# A nanobody against a Roseobacteraceae nucleotidyltransferase domain

The nanobody covered a largely hydrophobic surface where a C-terminal helix lies beside a β-sheet. The target was a polymerase beta nucleotidyltransferase domain-containing protein from Roseobacteraceae, possibly just one domain of it. Structures and effects on binding throughout are a prediction model's plausible guesses, and none was measured.

Target: MTRFEVLLEQRRQLHLKAAMAAWQTIHAQLASKGIEHELFGSLAKGDFREHSDIDLMILGKLTWEERAMVRRIAEDTASNAQVALDLFFAEDFNEKKILALLEH

Starting nanobody: QVQLQESGGGLVQPGGSLRLSCAASGSISRLNLWGWYRQTPGNQRELVATILFTGITIYADSLKGRFTISRENAENTVYLQMNSLKPEDTAIYYCKYVKIRSVDSGEGYWGQGTQVTVSS

The two are predicted to dock like this:
């Protein structure tokens, strides 16, 4: 293994570790607030790369205040860990979005 | 990879009912979208009904009130209850499973189809 390959693997492992720690923090805080959520994408599948995002789906119906709290928790945690975050709310899916997903 | 197994098709008299099932196995995801489609000879497949992992359903306008899509998450199975069947409902019915990858993309998988024939 070349020195270049070793350095790339070390950066990948550091990024994965940061992403897992950020996810665990987000998970604990959302769970303590009773907010249903699901991790998906590359972090959930185990094929996380150094440029990958945390992909998080928020389930159920939320008040405006709950949505703001969720954004603050998730976005601040990911920003502090220097990990990108894709945050989705299931209640935002509409007919056009659903029909577009069916085309895949 | 996801494998789909449809069942429940067959021959039924007009006015009758059938319940189609489609079970998914393999690398399934909780974030998913199911669809039932049907196809007659010489025509493109048409959407019959779809159900999102949240339970939101969409039906083709021409079928309103007669068909009901439902899901059983514990068994990774989708159903299509078809009531008041008519000869024009005769078709091959296909299930589709979409593993949601992001808001705007997924991985789609098709079943092999099950024949429904409505005839006296």
């Amino acid at each position: 293994m070349t020195r270049f390959e070793v350095l790339l693997e070390q950066r990948r492992q550091l990024h994965l570790k940061a992403a897992m720690a950020a996810w665990q923090t987000i998970h604990a805080q959302l769970a303590s607030k009773g907010i249903e959520h699901e991790l998906f994408g590359s972090l959930a599948k185990g094929d996380f790369r150094e440029h990958s995002d945390i992909d998080l789906m928020i389930l159920g119906k939320l008040t405006w205040e709950e949505r703001a709290m969720v954004r603050r928790i998730a976005e601040d945690t990911a920003s502090n860990a220097q990990v990108a975050l894709d945050l989705f709310f299931a209640e935002d899916f509409n007919e056009k979005k659903i029909l577009a997903l069916l085309e895949h | 990879q996801v494998q789909l197994q449809e069942s429940g098709g067959g021959l039924v008299q007009p006015g009758g009912s059938l319940r189609l099932s489609c079970a998914a196995s393999g690398s399934i995801s909780r974030l998913n979208l199911w669809g039932w489609y049907r196809q007659t000879p010489g025509n493109q497949r048409e959407l019959v009904a779809t159900i999102l992992f949240t339970g939101i359903t969409i039906y083709a306008d021409s079928l309103k009130g007669r068909f009901t899509i439902s899901r059983e998450n514990a068994e990774n199975t989708v159903y299509l209850q078809m009531n008041s069947l008519k000869p024009e409902d005769t078709a091959i019915y296909y299930c589709k499973y979409v593993k949601i990858r992001s808001v705007d993309s997924g991985e789609g998988y098709w079943g092999q189809g099950t024949q429904v024939t409505v005839s006296s």

Numbering runs sequentially along each chain, not by an antibody scheme. At the start, CDR1 reached the target's Glu38, Phe40 and Met57, on and beside the sheet. CDR2 lay mainly over the target's Phe93 and Ile98, while CDR3 followed the helix from Lys97 to the terminal His104. Each mutant was compared with the baseline, the best design up to that point.

## CDR3 at the target's C-terminus

Gly108→Ala, in the binder's CDR3, left the ranking essentially unchanged and was not kept. Alanine only grazed the target's His104, as glycine had, so the methyl group apparently found little to do. Elsewhere, binder Lys96 lost its hydrogen bond to the His104 backbone, and binder Val98 left the target's Leu102.

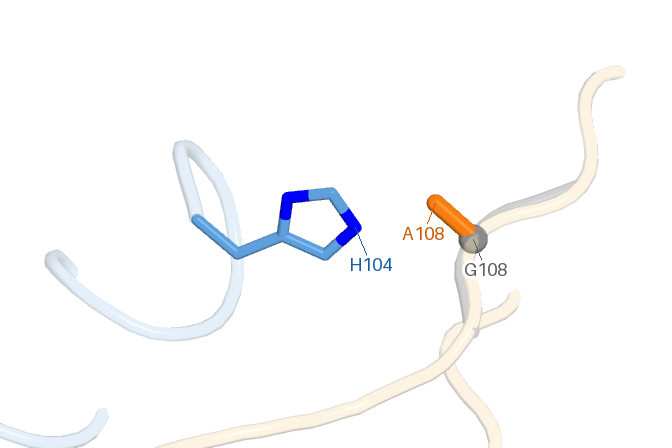
Gly108→Ala near target His104, with the old binder laid onto the new pose; in close-ups the old side chain is gray, the new one orange and the target's residues blue. In every panel, a dashed line is a polar contact in that particular model; the text counts only contacts that most of the models share.

Gly106→Glu, two residues earlier, was predicted to weaken binding and was discarded. Glutamate rested against the target's His104, which glycine had merely brushed, but binder Val98 again lost contact with target Leu102. The added contact may not have repaid the cost of fitting a side chain into this part of the loop.

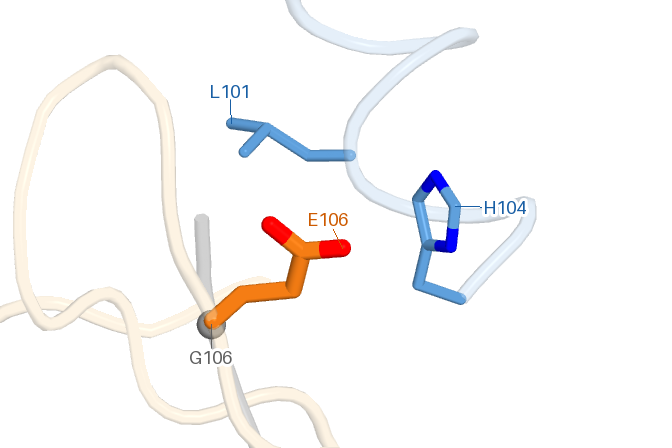
Gly106→Glu beside target Leu101 and His104, with the old binder laid onto the new pose.

## The sheet and its neighbouring loops

Arg30→Trp in CDR1 was predicted to stabilize the complex, and this mutant became the baseline. Arginine had formed a salt bridge with the target's Glu38, whereas tryptophan lay against the target's Phe40, Gly41 and Met57. Exposed ion pairs compete with water and often contribute little, so covering this nonpolar patch with an indole ring was probably the better bargain.

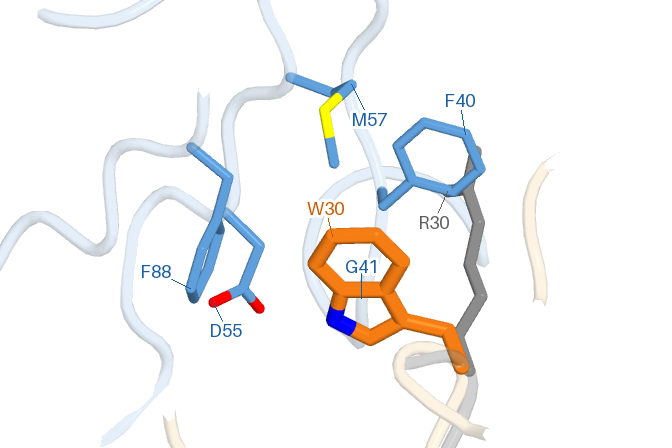
Arg30→Trp with target Phe40, Gly41, Asp55, Met57 and Phe88, the old binder laid onto the new pose.

With Val103→Tyr in CDR3, the modelled interface improved, and the tyrosine was carried forward alongside Trp30. Valine had reached only the target's Phe93. Tyrosine kept that contact, extended to the target's Phe88, Asp92 and Lys97, and hydrogen-bonded to the backbone of Phe89. A ring with a polar tip seemed well suited to a site combining aromatic walls with an available backbone group. Binder Trp30 also picked up contact with target Glu38.

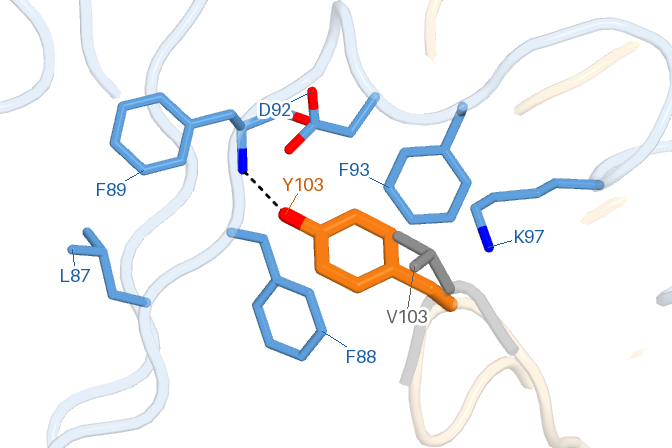
Val103→Tyr among target Phe88, Phe89, Asp92, Phe93 and Lys97.

## CDR1 from helix to sheet

Gly35→Glu, at the end of CDR1, ranked far worse and was dropped. Glycine had sat just within reach of the target's Leu102. The mutant could not be placed reliably on the target, so there were no new contacts to interpret. Plausibly, a charged side chain was hard to accommodate so near a leucine that binder Leu33, Leu47 and Thr50 already surrounded.

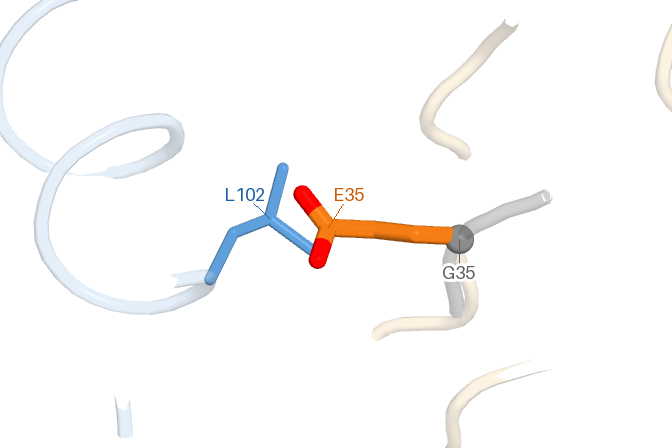
Gly35→Glu near target Leu102, with the mutant laid onto the earlier design's pose.

Leu31→Val, though conservative, was predicted to destabilize the complex greatly, and leucine stayed. Both side chains touched the target's Phe40 and Met57, and binder Ile56 even gained contact with target Ile98. The contacts therefore did not explain the loss, although the shorter, β-branched valine may have fitted the patch less well.

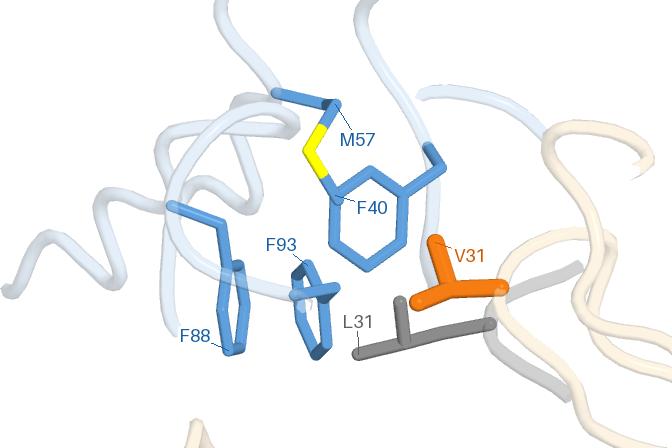
Leu31→Val with target Phe40, Met57, Phe88 and Phe93.

## The end of the helix

The modelled interface deteriorated sharply with Gly106→Phe in CDR3, which was rejected. The ring pressed against the target's Leu101 and His104, both only skimmed by glycine, and binder Ile56 met target Ile98. However, binder Tyr103 lost its hydrogen bond to target Phe89 and its contact with Asp92, while binder Asp104 lost its backbone hydrogen bond to target His104. Making room for the ring seemed to have disturbed the rest of CDR3.

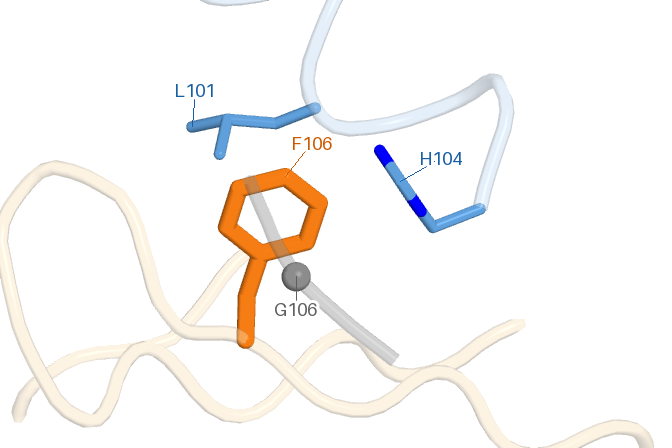
Gly106→Phe against target Leu101 and His104.

Gly106→Tyr also ranked far below the baseline and was set aside. Tyrosine contacted the target's Leu101 and hydrogen-bonded to His104, and the backbone of binder Tyr103 gained a hydrogen bond to target Lys97. The losses lay farther away: binder Trp30 left the target's Glu38 and Met57, and binder Ile58 left Leu99. Local gains may have come at the price of shifting the whole nanobody.

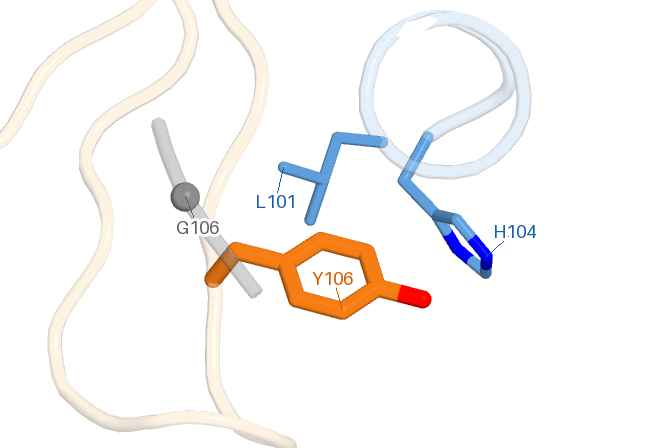
Gly106→Tyr against target Leu101 and His104.

## Around the target's Phe93 and Lys97

Phe53→Tyr in CDR2 was predicted to weaken binding severely and was not adopted. Phenylalanine had lain against the target's Met57 and Phe93, but the mutant gave no trustworthy bound arrangement. The only chemical difference was a hydroxyl, which may have found neither room nor a partner in these nonpolar surroundings.

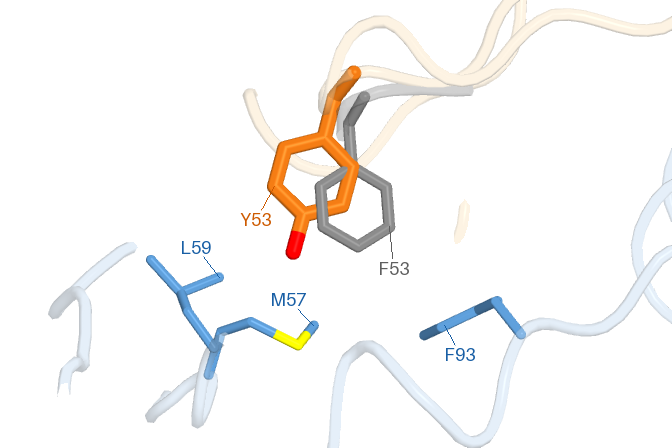
Phe53→Tyr near target Met57, Leu59 and Phe93, with the mutant laid onto the earlier design's pose.

Tyr103→Leu in CDR3 ranked worse, so tyrosine remained. Leucine still touched the target's Asp92, Phe93 and Lys97, but gave up Phe88 and the hydrogen bond to the Phe89 backbone. Together with the original valine, this suggested that hydrophobicity alone was insufficient here, though it did not separate the value of the ring from that of the hydroxyl.

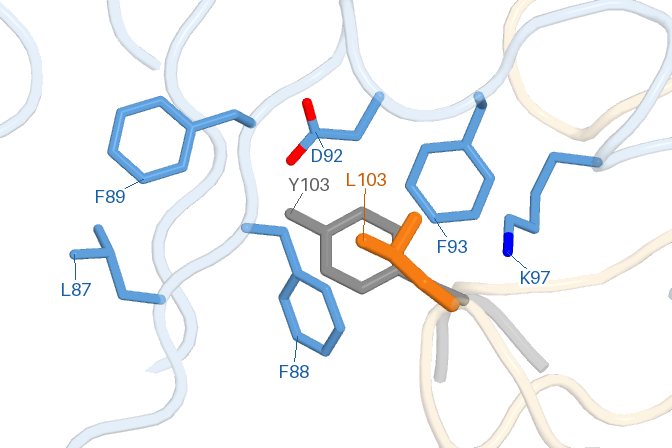
Tyr103→Leu among target Phe88, Phe89, Asp92, Phe93 and Lys97.

A large destabilization of the complex was predicted for Leu52→Tyr in CDR2, and the baseline stood. Leucine had nestled against the target's Phe93 and Ile98. With tyrosine the binding mode became too uncertain to read, so crowding by the longer, stiffer side chain was only a conjecture.

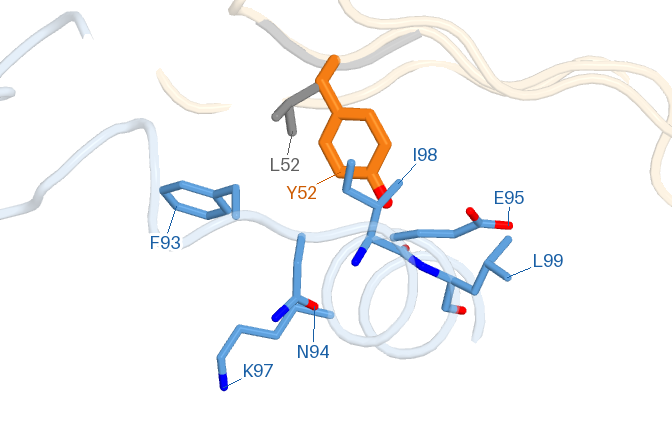
Leu52→Tyr near target Phe93, Glu95, Lys97 and Ile98, with the mutant laid onto the earlier design's pose.

Asp104→Tyr in CDR3 was predicted to strengthen binding, and it joined Trp30 and Tyr103 in the baseline. Aspartate had made a salt bridge with the target's Lys97. Tyrosine lay along that lysine instead, while the backbone hydrogen bond to target His104 survived. Lysine offers a long nonpolar stem as well as a charge, and an aromatic ring can exploit both. That probably outweighed the lost ion pair, as well as binder Trp30 leaving target Phe40 and binder Ile58 leaving target Leu99.

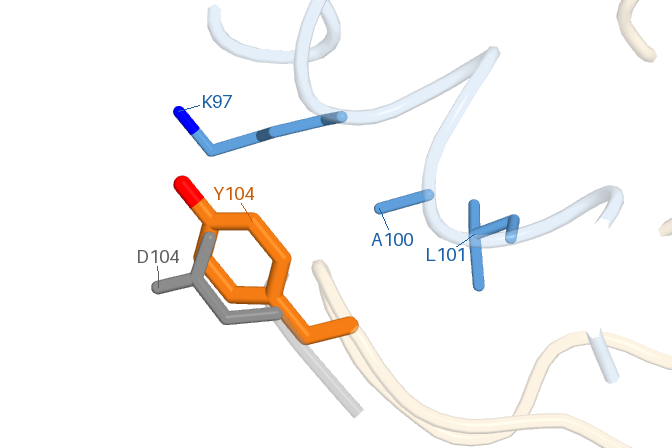
Asp104→Tyr with target Lys97, Ala100 and Leu101.

## Along the sheet and helix faces

Leu31→Tyr in CDR1 made the modelled interface deteriorate badly and was discarded. Tyrosine retained the target's Phe40 and Met57 and added a hydrogen bond to Glu38. Meanwhile, binder Trp30 lost the target's Glu38 and Met57, and binder Phe53 lost Phe93, as though the ring had displaced its neighbours. With both a smaller and a larger residue faring poorly, this position appeared to call for leucine's particular shape.

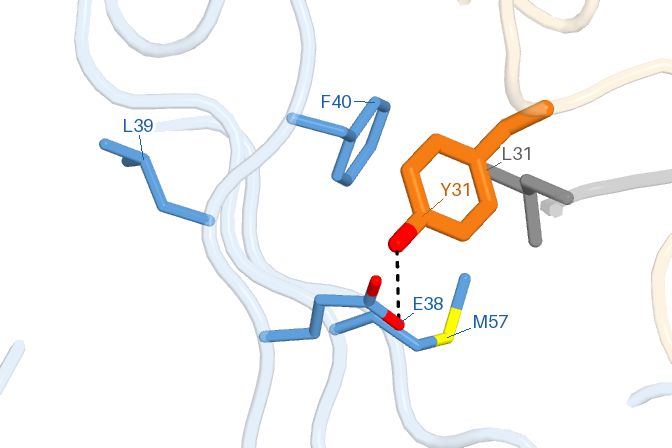
Leu31→Tyr with target Glu38, Leu39, Phe40 and Met57.

Ile58→Met in CDR2 made no appreciable difference to predicted binding, and isoleucine was retained. Methionine kept the contacts with the target's Glu95 and Ile98 and reached Leu99, while binder Val98 regained target Leu102. This stretch of helix seemed to accept either aliphatic side chain.

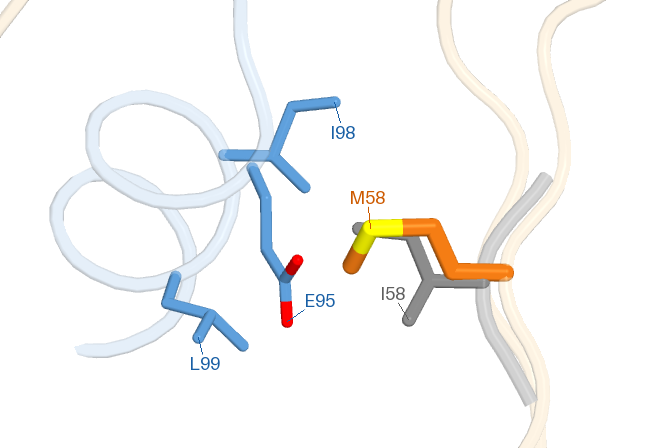
Ile58→Met against target Glu95, Ile98 and Leu99.

Gly106→Thr in CDR3 ranked much worse and was rejected. In this baseline, the glycine backbone hydrogen-bonded to the target's His104; threonine touched Leu101 instead. Binder Lys96 also lost its bond to His104, binder Leu31 moved from target Met57 to Phe88, and binder Phe53 left target Ala90. New contacts from binder Trp30 and Ile56 did not compensate. Charged, aromatic and small polar replacements had all ranked below glycine, suggesting that the loop needed its compactness or backbone freedom.

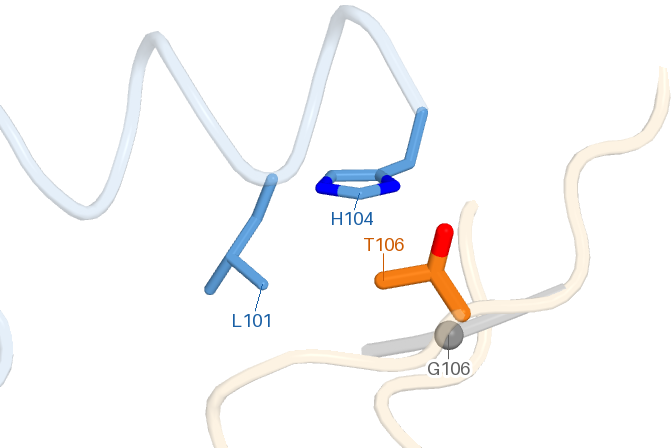
Gly106→Thr beside target Leu101 and His104, with the old binder laid onto the new pose.

Leu52→Tyr, repeated on the baseline containing Tyr104, was again predicted to weaken binding greatly and was not kept. This time the pose could be read: tyrosine touched the target's Phe93 and Ile98, just as leucine did, and binder Trp30 regained target Phe40. These contacts offered no explanation, but the outcome held in both backgrounds.

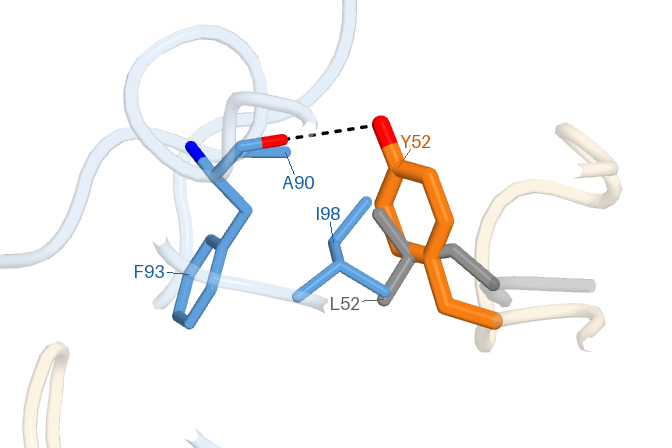
Leu52→Tyr with target Ala90, Phe93 and Ile98.

## The interface as a whole

The best design carried Arg30→Trp, Val103→Tyr and Asp104→Tyr. It ranked far better than the starting nanobody, and its interface was predicted with confidence.

Final nanobody: QVQLQESGGGLVQPGGSLRLSCAASGSISWLNLWGWYRQTPGNQRELVATILFTGITIYADSLKGRFTISRENAENTVYLQMNSLKPEDTAIYYCKYVKIRSYYSGEGYWGQGTQVTVSS

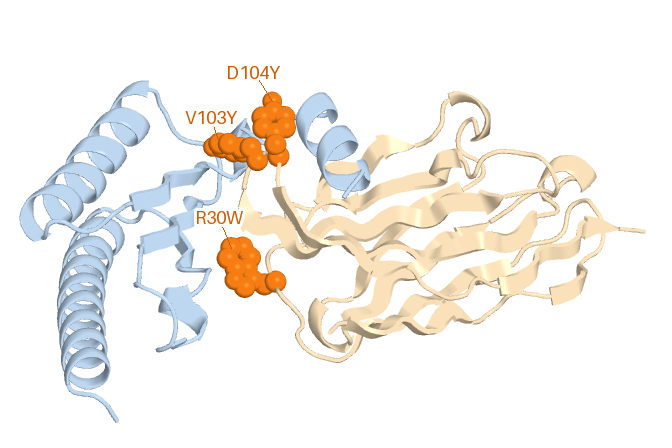
The whole final complex, with the target pale blue, the binder pale orange and the side chains that differ from the start as orange spheres.

The predictions favored a close-fitting hydrophobic centre. Binder Leu31 covered the target's Phe40 and Met57, while binder Leu52 and Phe53 met its Phe93. Binder Ile58 lay on the helix, where methionine served about equally well. Binder Leu33, Leu47 and Thr50 gathered around target Leu102, and binder Lys96 bonded to the backbone of the helix end, but these were never varied.

Around that centre, the predictions favored aromatic side chains at three binder positions: tryptophan at 30 over target Met57, tyrosine at 103 reaching the backbone of target Phe89, and tyrosine at 104 along target Lys97. Two of these replaced salt bridges, so matching the target's exposed charges appeared less useful than covering its surface.

Added bulk was not welcome everywhere. The predictions argued against valine or tyrosine at binder position 31, tyrosine at 52 or 53, glutamate at 35, and every replacement tried for Gly106. A new contact or hydrogen bond was a poor guide on its own, especially when it cost neighbouring residues their hold on the target.